Student: The target is a [NiFe] hydrogenase assembly chaperone of the HybE family, from Pseudomonadota.

Target sequence: MLLIHERDPAALVASAYRRIERERMAGLPVHNEELAVETVGFQRWADHWLGIVIAPWCMSLLLLPGSAGTWIAATENARIFHRFPAGDFAFLGSEEPEIGEYQSCALFSPMSQFASQSDAVLTAHAALLALIRAPEEPASQLAQKALSSPARRKFLTGNA

Starting minibinder: NEKEEEFLEEILEELREEFPDVPEEHLEDLVEIVREALKKPFSELAKYYYKILEFAEEVFSEYVEVFPGALGRIFFKILKFKQ

In silico complex, binder last:
Amino acid sequence: MLLIHERDPAALVASAYRRIERERMAGLPVHNEELAVETVGFQRWADHWLGIVIAPWCMSLLLLPGSAGTWIAATENARIFHRFPAGDFAFLGSEEPEIGEYQSCALFSPMSQFASQSDAVLTAHAALLALIRAPEEPASQLAQKALSSPARRKFLTGNA
Amino acid sequence: NEKEEEFLEEILEELREEFPDVPEEHLEDLVEIVREALKKPFSELAKYYYKILEFAEEVFSEYVEVFPGALGRIFFKILKFKQ
């Protein structure tokens, strides 16, 4: 089902991934017990929503529909490529009741390299910054904020 | 090691292409930050990316406007090399 998100979908994404954790992932070898579901940096990207979900089994870029007119649906078992300043990234289509159709690109799967939630969050922030060309603040200020705060610092920009 | 040096030379060549107006010595200084990052555990790599950005903002910005996207390819290459 195609759901068009007019508002930041981060809370719905977190709800979906916590349900996936309960129903499908808890107790599996890939589940990193040091990590929890958390969203990072959801923001408008063109007509849609781009952000990262951290889960005990993966860290993924997510693209969610913000407009029906420009959303390009992913065909089952086919990759769709999205071009970013950092390169082309292959996305796969998925669907969950809370968020409808969306596209995901796994940055890490599994998550055994992350010993703490704060390390995963720092890496997610760095990955988003690396992916998107023009940050709003100088790099030195972004580095200071990321290193000085173990808490989840969101890119809540009001989305352009 | 030979694999590491080949990687660092690839990074230097990419920096030359992206930042043709930045003096070679500054590009080489950034490559040394990357070399240091390769010695670190995976959990510390994000901190080194912020060091790379801070260096570029302080040193490269006298010659060019610095965009994180250009340095973002380097970050993802480091991550892939370390995996």

Tutor: All the structures and binding outcomes we discuss are computed, not measured.

Student: The first round is Glu44Lys, at a binder loop residue with no steady target contact. Is the variant predicted to bind more tightly or more loosely?

Tutor: Neither; predicted affinity is about the same, so Glu44 stays. The pose shifts and the binder's Gln83 gains a hydrogen bond to the target's Leu107 backbone. Lys44 only grazes the target's Asp119, probably too lightly for the opposite charges to matter.

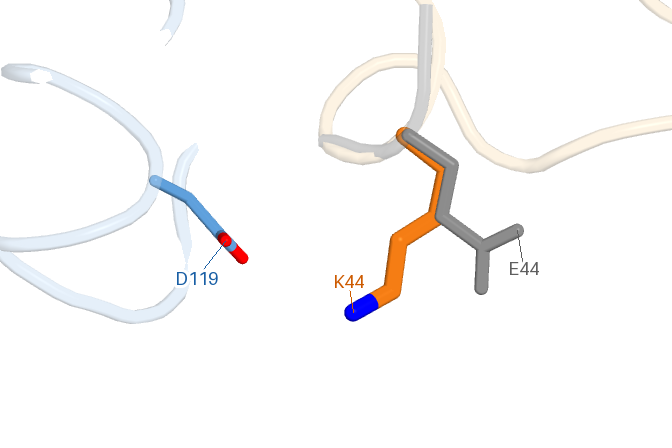
Glu44Lys near Asp119, with the old binder overlaid on the new pose, the old side chain gray, the new one orange and target residues blue. The close-ups each come from a single predicted structure, whose polar contacts are dashed; some don't hold up in repeat predictions, and the text doesn't count them.

Student: Would Glu57Tyr + Arg73Val help or hurt? Glu57 brushes the target's Pro138 and Ala139, and Arg73 rests against its Ala86.

Tutor: Hurt, and badly, in the prediction. No reliable pose emerges. Both mutations replace a charged helix residue with a more hydrophobic one, but their effects can't be separated.

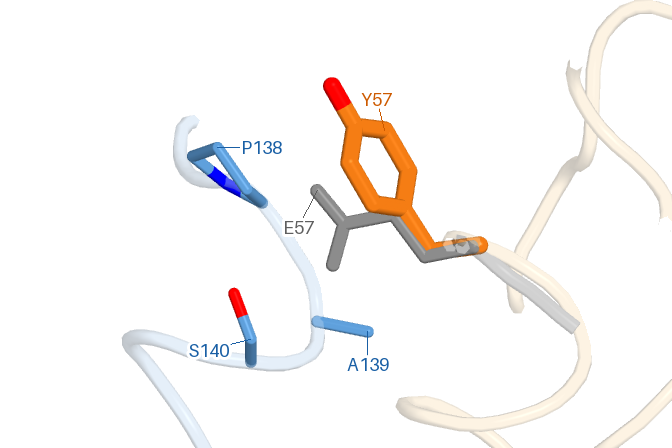
Glu57Tyr overlaid on the earlier pose, with the target's Pro138, Ala139 and Ser140.

Student: Phe75, in the binder's fourth helix, lies against the target's Ala126, Ala127 and Ala130. Can Phe75Met be regarded as beneficial?

Tutor: No, it is predicted to be highly detrimental, with no convincing placement of the binder. Alanines leave a shallow hydrophobic surface on a helix, which a broad, rigid ring probably covers better than flexible methionine.

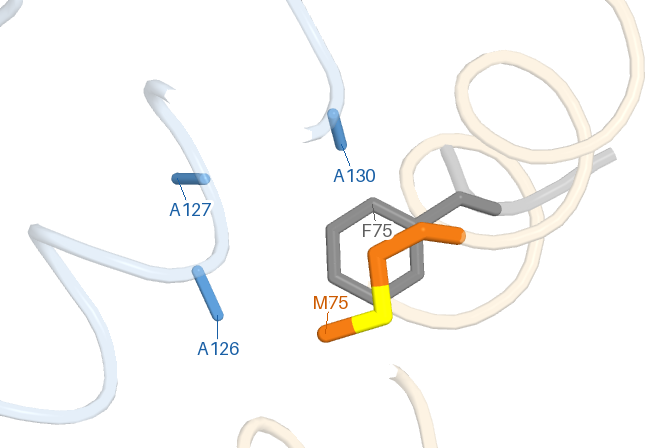
Phe75Met with the target's Ala126, Ala127 and Ala130.

Student: How does Leu53Glu change binding? Leu53, in the third helix, lightly touches the target's Leu129 and Ala139.

Tutor: It erodes predicted binding and leaves the pose uncertain. A charge may be costly beside those nonpolar residues, or the leucine may support the binder's own fold.

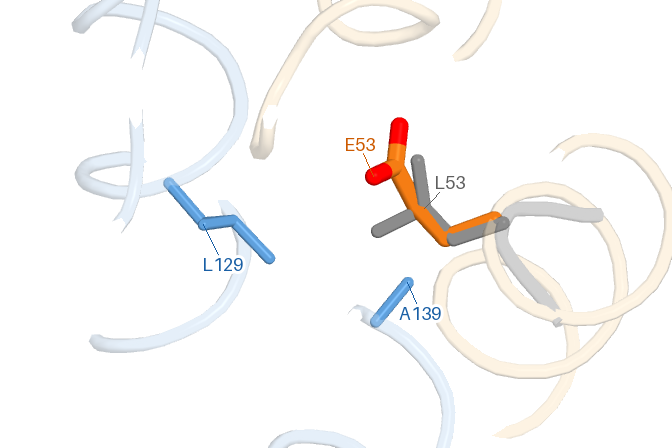
Leu53Glu overlaid on the earlier pose, with the target's Leu129 and Ala139.

Student: Pro68 sits against the target's Arg133 and Pro135. Does Pro68Glu show enhanced affinity?

Tutor: No, the computed affinity is comparable, and Pro68 stays. In a shifted pose, Glu68 contacts the target's Ala134 and forms a salt bridge with Arg133. The binder's Gln83 gains its hydrogen bond, while Arg73 leaves the target's Ala86. These changes may cancel, and exposed salt bridges often add little because water competes for both charges.

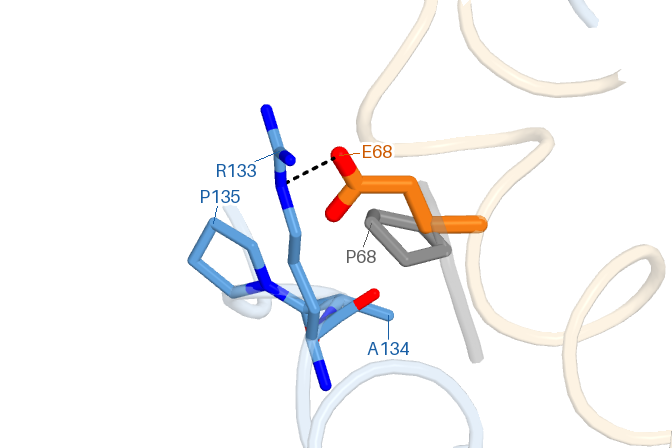
Pro68Glu with the target's Arg133, Ala134 and Pro135, the old binder overlaid on the new pose.

Student: Tyr49 contacts the target's Ala130, and Gly69 skims its Pro85, Ala86 and Arg133. Is Tyr49Phe + Gly69Met tighter or looser?

Tutor: Looser, by prediction, so we keep the starting design. Phe49 touches the target's Leu129 and Ala130, and Met69 meets Pro85. Those contacts don't explain the loss, and either mutation could be responsible.

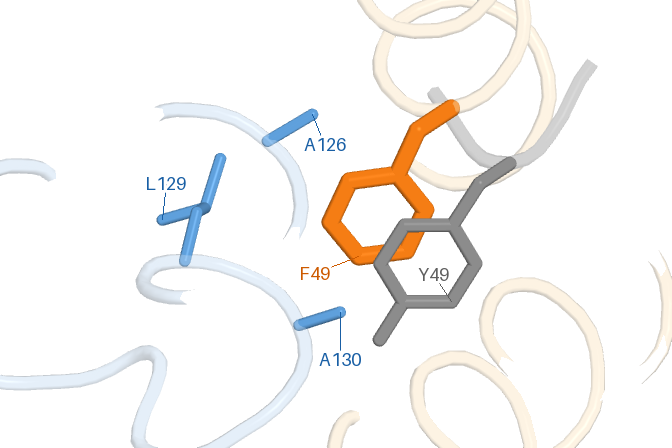
Tyr49Phe with the target's Ala126, Leu129 and Ala130.

Student: Would Gly69Pro, replacing that same lightly touching glycine, help or hurt?

Tutor: It is predicted to help, and this becomes the best design so far. Pro69 nestles against the target's Pro85, and the pose shifts to bring the binder's Val66 against the target's Glu136. Proline probably offers a compact nonpolar surface while restraining a backbone that glycine leaves flexible.

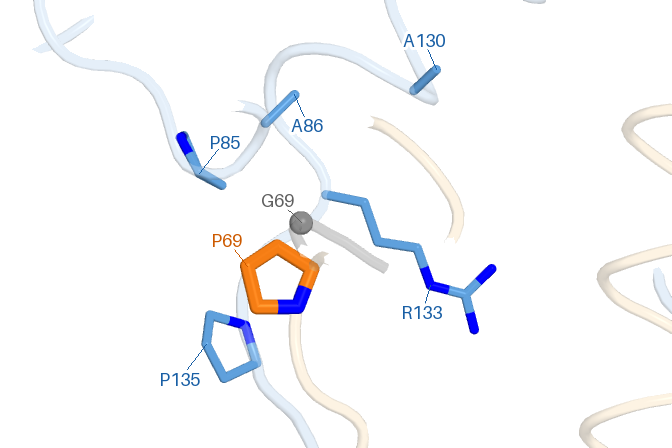
Gly69Pro with the target's Pro85, Ala86, Ala130, Arg133 and Pro135.

Student: The binder's loop residue Phe42 leans on the target's Phe108, Gln113 and Phe114. Is Phe42Tyr beneficial?

Tutor: No, it is detrimental to modelled binding. Tyr42 keeps the same partners, but the binder's Tyr50 loses contact with the target's Ala126. The added hydroxyl may be awkward in this largely aromatic patch, where it gains no hydrogen bond to the target.

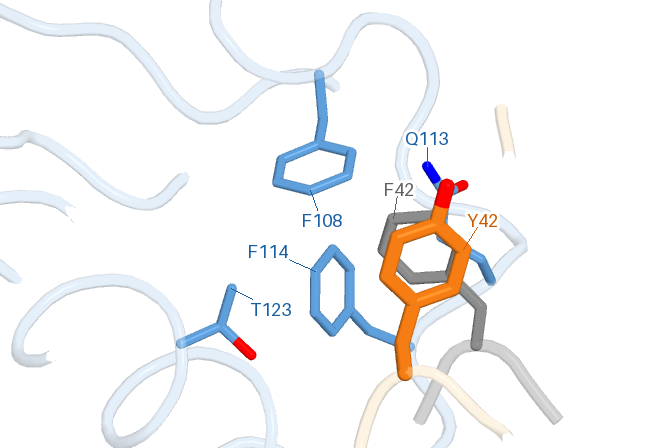
Phe42Tyr with the target's Phe108, Gln113, Phe114 and Thr123.

Student: What does Glu28Lys + Phe42Leu do? It changes that same phenylalanine, plus a second-helix glutamate with no steady target contact.

Tutor: It boosts predicted binding greatly, and both mutations carry forward. Lys28 makes no steady contact either, and Leu42 keeps only the target's Phe108. The binder's Ser43 moves from Asp119 to Phe114 and its Leu79 gains Leu107, although Tyr49 and Val66 lose contacts. A smaller residue at 42 may let its neighbors settle in, but the charge reversal at 28 could also contribute.

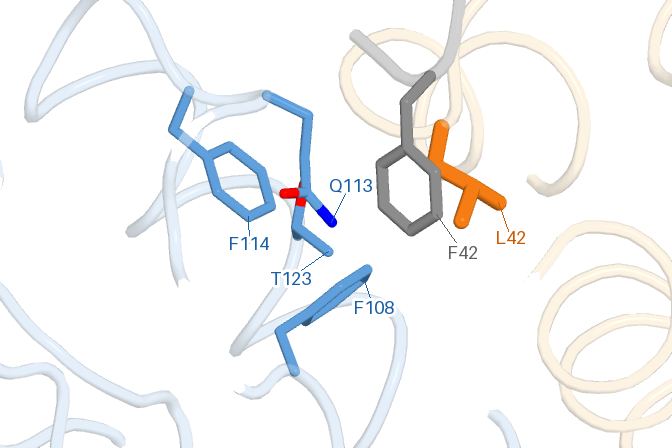
Phe42Leu with the target's Phe108, Gln113, Phe114 and Thr123.

Student: Phe67 grazes the target's Ala134 and Pro135, and Pro69 rests on its Pro85. Does Phe67Met + Pro69Ser enhance affinity over the best design so far?

Tutor: No, predicted affinity is greatly diminished. The pose shifts and Met67 has no steady contact. Ser69 still touches the target's Pro85 and even hydrogen-bonds to its backbone, which may not make up for losing proline's rigidity. This pair alone can't assign the blame.

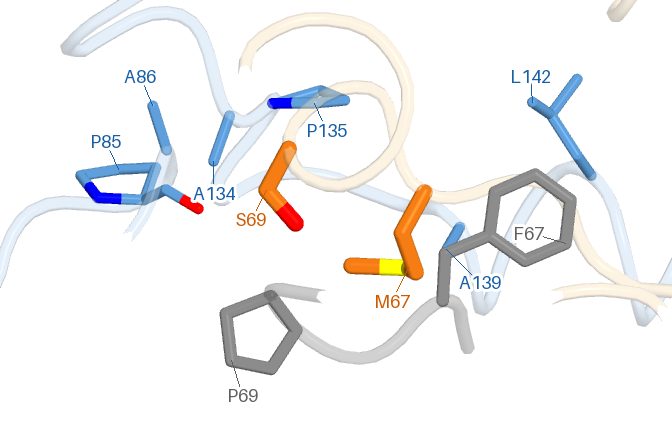
Phe67Met + Pro69Ser with the target's Pro85, Ala86, Ala134, Pro135, Ala139 and Leu142.

Student: Glu54 touched the target's Ser140 at the start but now has no steady partner. Is Glu54Lys tighter or looser?

Tutor: Far looser in the prediction, with no dependable pose. Direct contacts don't explain it. Longer-range repulsion from the target's basic Arg152 to Lys154 stretch is one possibility.

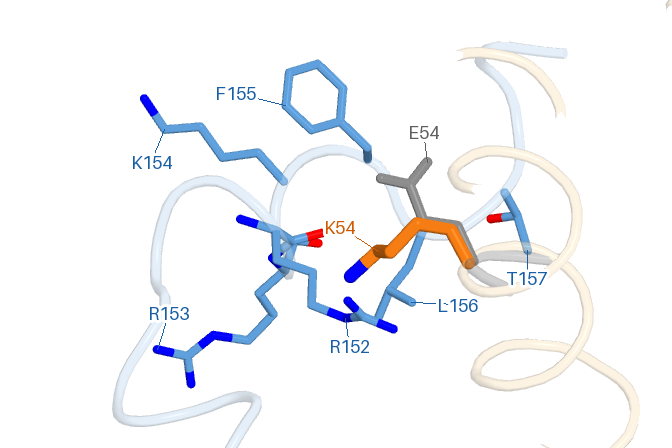
Glu54Lys overlaid on the earlier pose, with the target's Arg152 through Thr157.

Student: Would Tyr49Val help or hurt? The tyrosine still lies against the target's Ala130.

Tutor: It is expected to hurt a great deal. The pose shifts, Val49 touches the target's Ala126 instead, and the binder's Phe75 loses its contact with that alanine. Valine is probably too short to fill the ring's place, and it is also less favorable in a helix.

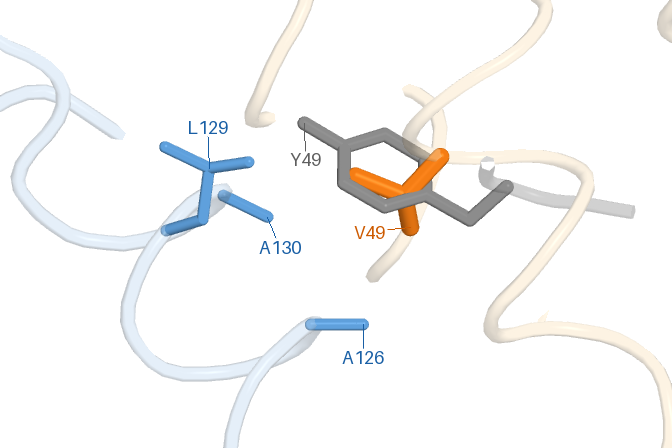
Tyr49Val with the target's Ala126, Leu129 and Ala130.

Student: Is Phe67Met beneficial by itself, given the phenylalanine's light touch on the target's Ala134 and Pro135?

Tutor: No, it is predicted to be inconsequential, so Phe67 stays. Met67 brushes the target's Arg133 and Pro135, and the binder's Val66 picks up Pro135. This points to Pro69Ser as the likely cause of the earlier pair's large loss.

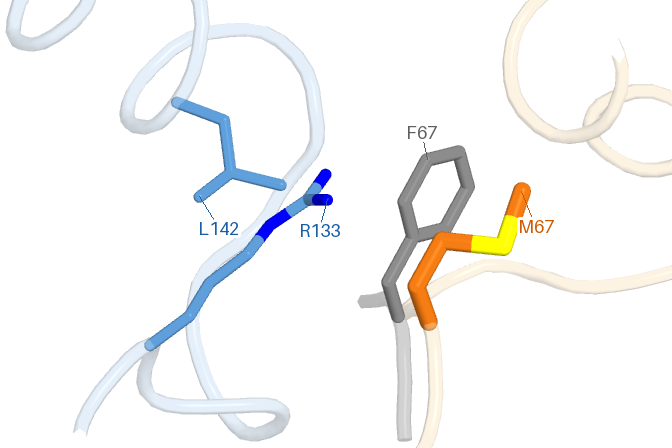
Phe67Met with the target's Arg133 and Leu142.

Student: How does Glu58Arg + Gln83Tyr change binding? Glu58 has no steady target contact, and the terminal Gln83 hydrogen-bonds to the target's Leu107 backbone.

Tutor: It weakens predicted binding. Arg58 finds no steady partner. Tyr83 contacts the target's Phe108 and Ser109 and hydrogen-bonds to the backbone of Ser109 and Pro110. But the pose shifts, pulling the binder's Ser43 off Phe114 and its Leu79 off Leu107. That trade may be unfavorable, though Arg58 could share the blame.

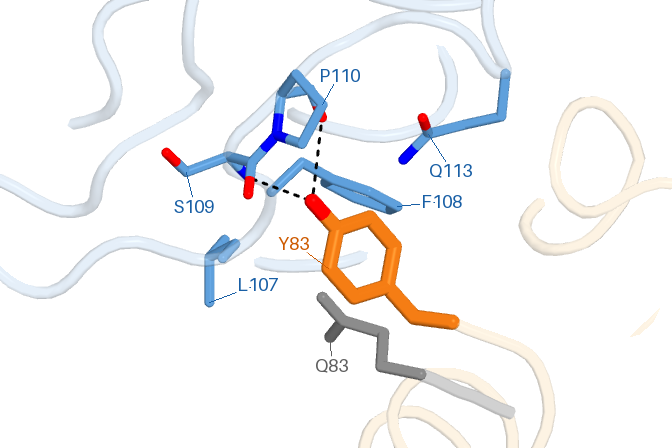
Gln83Tyr with the target's Leu107, Phe108, Ser109, Pro110 and Gln113.

Student: Pro68 has no steady target contact in the best design so far. Does Pro68Tyr enhance affinity?

Tutor: Yes, predicted affinity is enhanced, and Tyr68 carries forward. It lies against the target's Arg133 and hydrogen-bonds to it. As the pose shifts, the binder's Asp21, Tyr49 and Glu65 gain the target's Leu156, Leu129 and Pro135, respectively, while Arg73 leaves Ala86. Tyrosine may suit arginine by offering both a broad ring and a polar group. Glutamate brought no gain here, though in an earlier design.

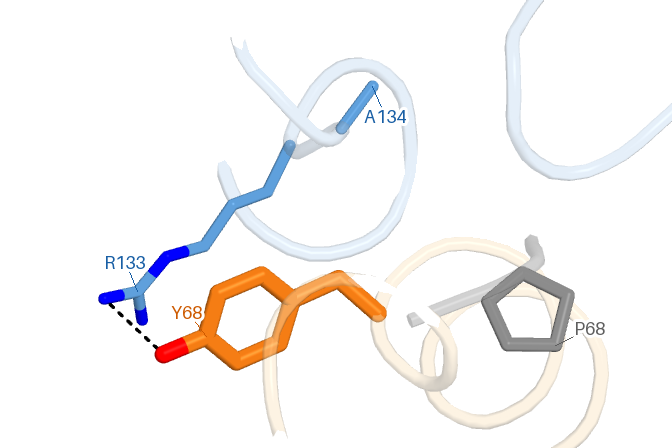
Pro68Tyr with the target's Arg133 and Ala134, the old binder overlaid on the new pose.

Student: Leu79 sits against the target's Leu107 and Phe108. Is Leu79Arg tighter or looser?

Tutor: Much looser, as modelled, and no credible pose remains. Arginine probably forces a long, charged side chain into a hydrophobic contact that leucine fits well.

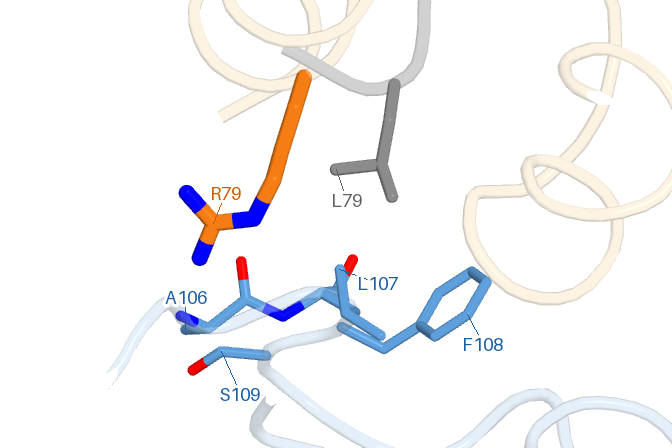
Leu79Arg with the target's Ala106, Leu107, Phe108 and Ser109.

Student: Glu65 touches the target's Pro135, and Pro69 now contacts its Pro85, Ala134 and Pro135. Would Glu65Asp + Pro69Phe help or hurt?

Tutor: Hurt severely, according to the prediction. Asp65 keeps the target's Pro135, and Phe69 keeps both prolines but not Ala134. The pose shifts, and although the binder's Arg73 regains a contact, Asp21, Val66 and Leu79 each lose one. The bulky ring may push the binder out of position, but the shorter Asp65 can't be excluded.

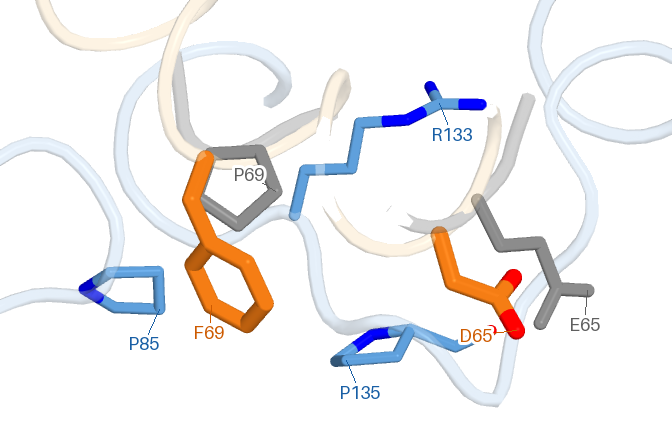
Glu65Asp + Pro69Phe with the target's Pro85, Arg133 and Pro135, the old binder overlaid on the new pose.

Student: Can Pro69Gly, which returns that same proline to the starting residue, be regarded as beneficial?

Tutor: No, it is strongly detrimental to predicted binding. Gly69 only skims the target's Pro85, Ala86 and Arg133. The binder's Tyr68 gains the target's Ala134, but Asp21 loses Leu156. This single mutation supports the idea that proline's compact shape and stiffness matter here.

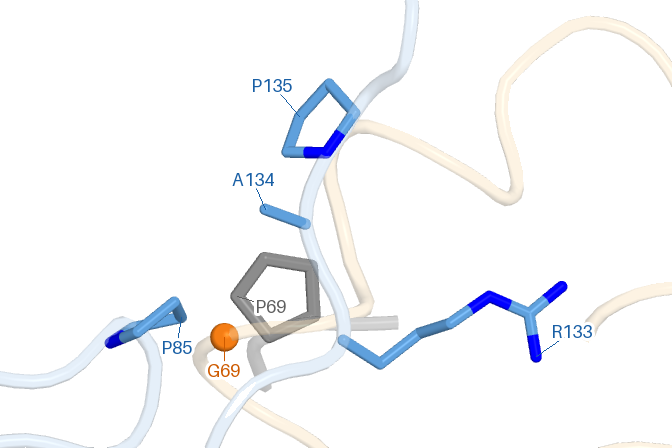
Pro69Gly with the target's Pro85, Arg133, Ala134 and Pro135.

Student: Which design comes out best overall?

Tutor: The one carrying Glu28Lys + Phe42Leu + Pro68Tyr + Gly69Pro. It is predicted to bind far better than the start, with a confidently modelled interface.

Final sequence: NEKEEEFLEEILEELREEFPDVPEEHLKDLVEIVREALKKPLSELAKYYYKILEFAEEVFSEYVEVFYPALGRIFFKILKFKQ

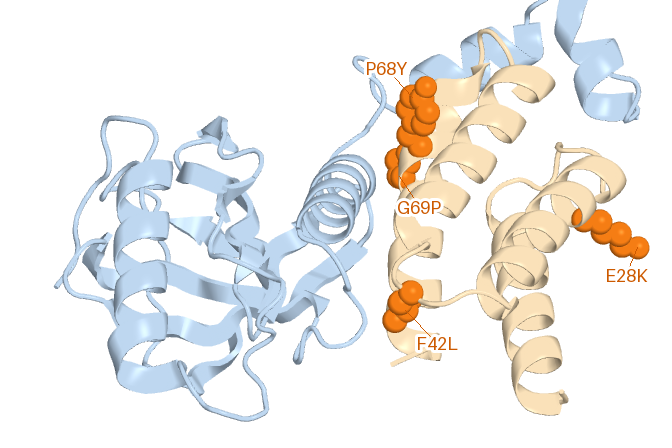
The whole final complex, with the target pale blue, the binder pale orange and side chains that differ from the start shown as orange spheres.

Student: So what does this target want from a binder?

Tutor: The predictions favor aromatic rings at binder positions 49 and 75, covering the target helix around Ala126, Leu129 and Ala130. The binder's Phe76 extends that cover toward the target's Phe89, Leu107 and Leu131, though it was never varied. Beside the target's Phe108, they favor leucine at 79 and at 42, the latter tested only together with Lys28. They also favor proline at 69, between the target's Pro85 and Pro135, and tyrosine at 68, against its Arg133.

They disfavor giving up the rings for methionine at 75 or valine at 49, putting charges in place of Leu53 or Leu79, using tyrosine at 42, reversing Glu54's charge, or replacing Pro69. Positions 44 and 67 tolerate the substitutions tried. A new hydrogen bond or salt bridge does not reliably improve predicted binding, so judge it by what happens to the packing around it.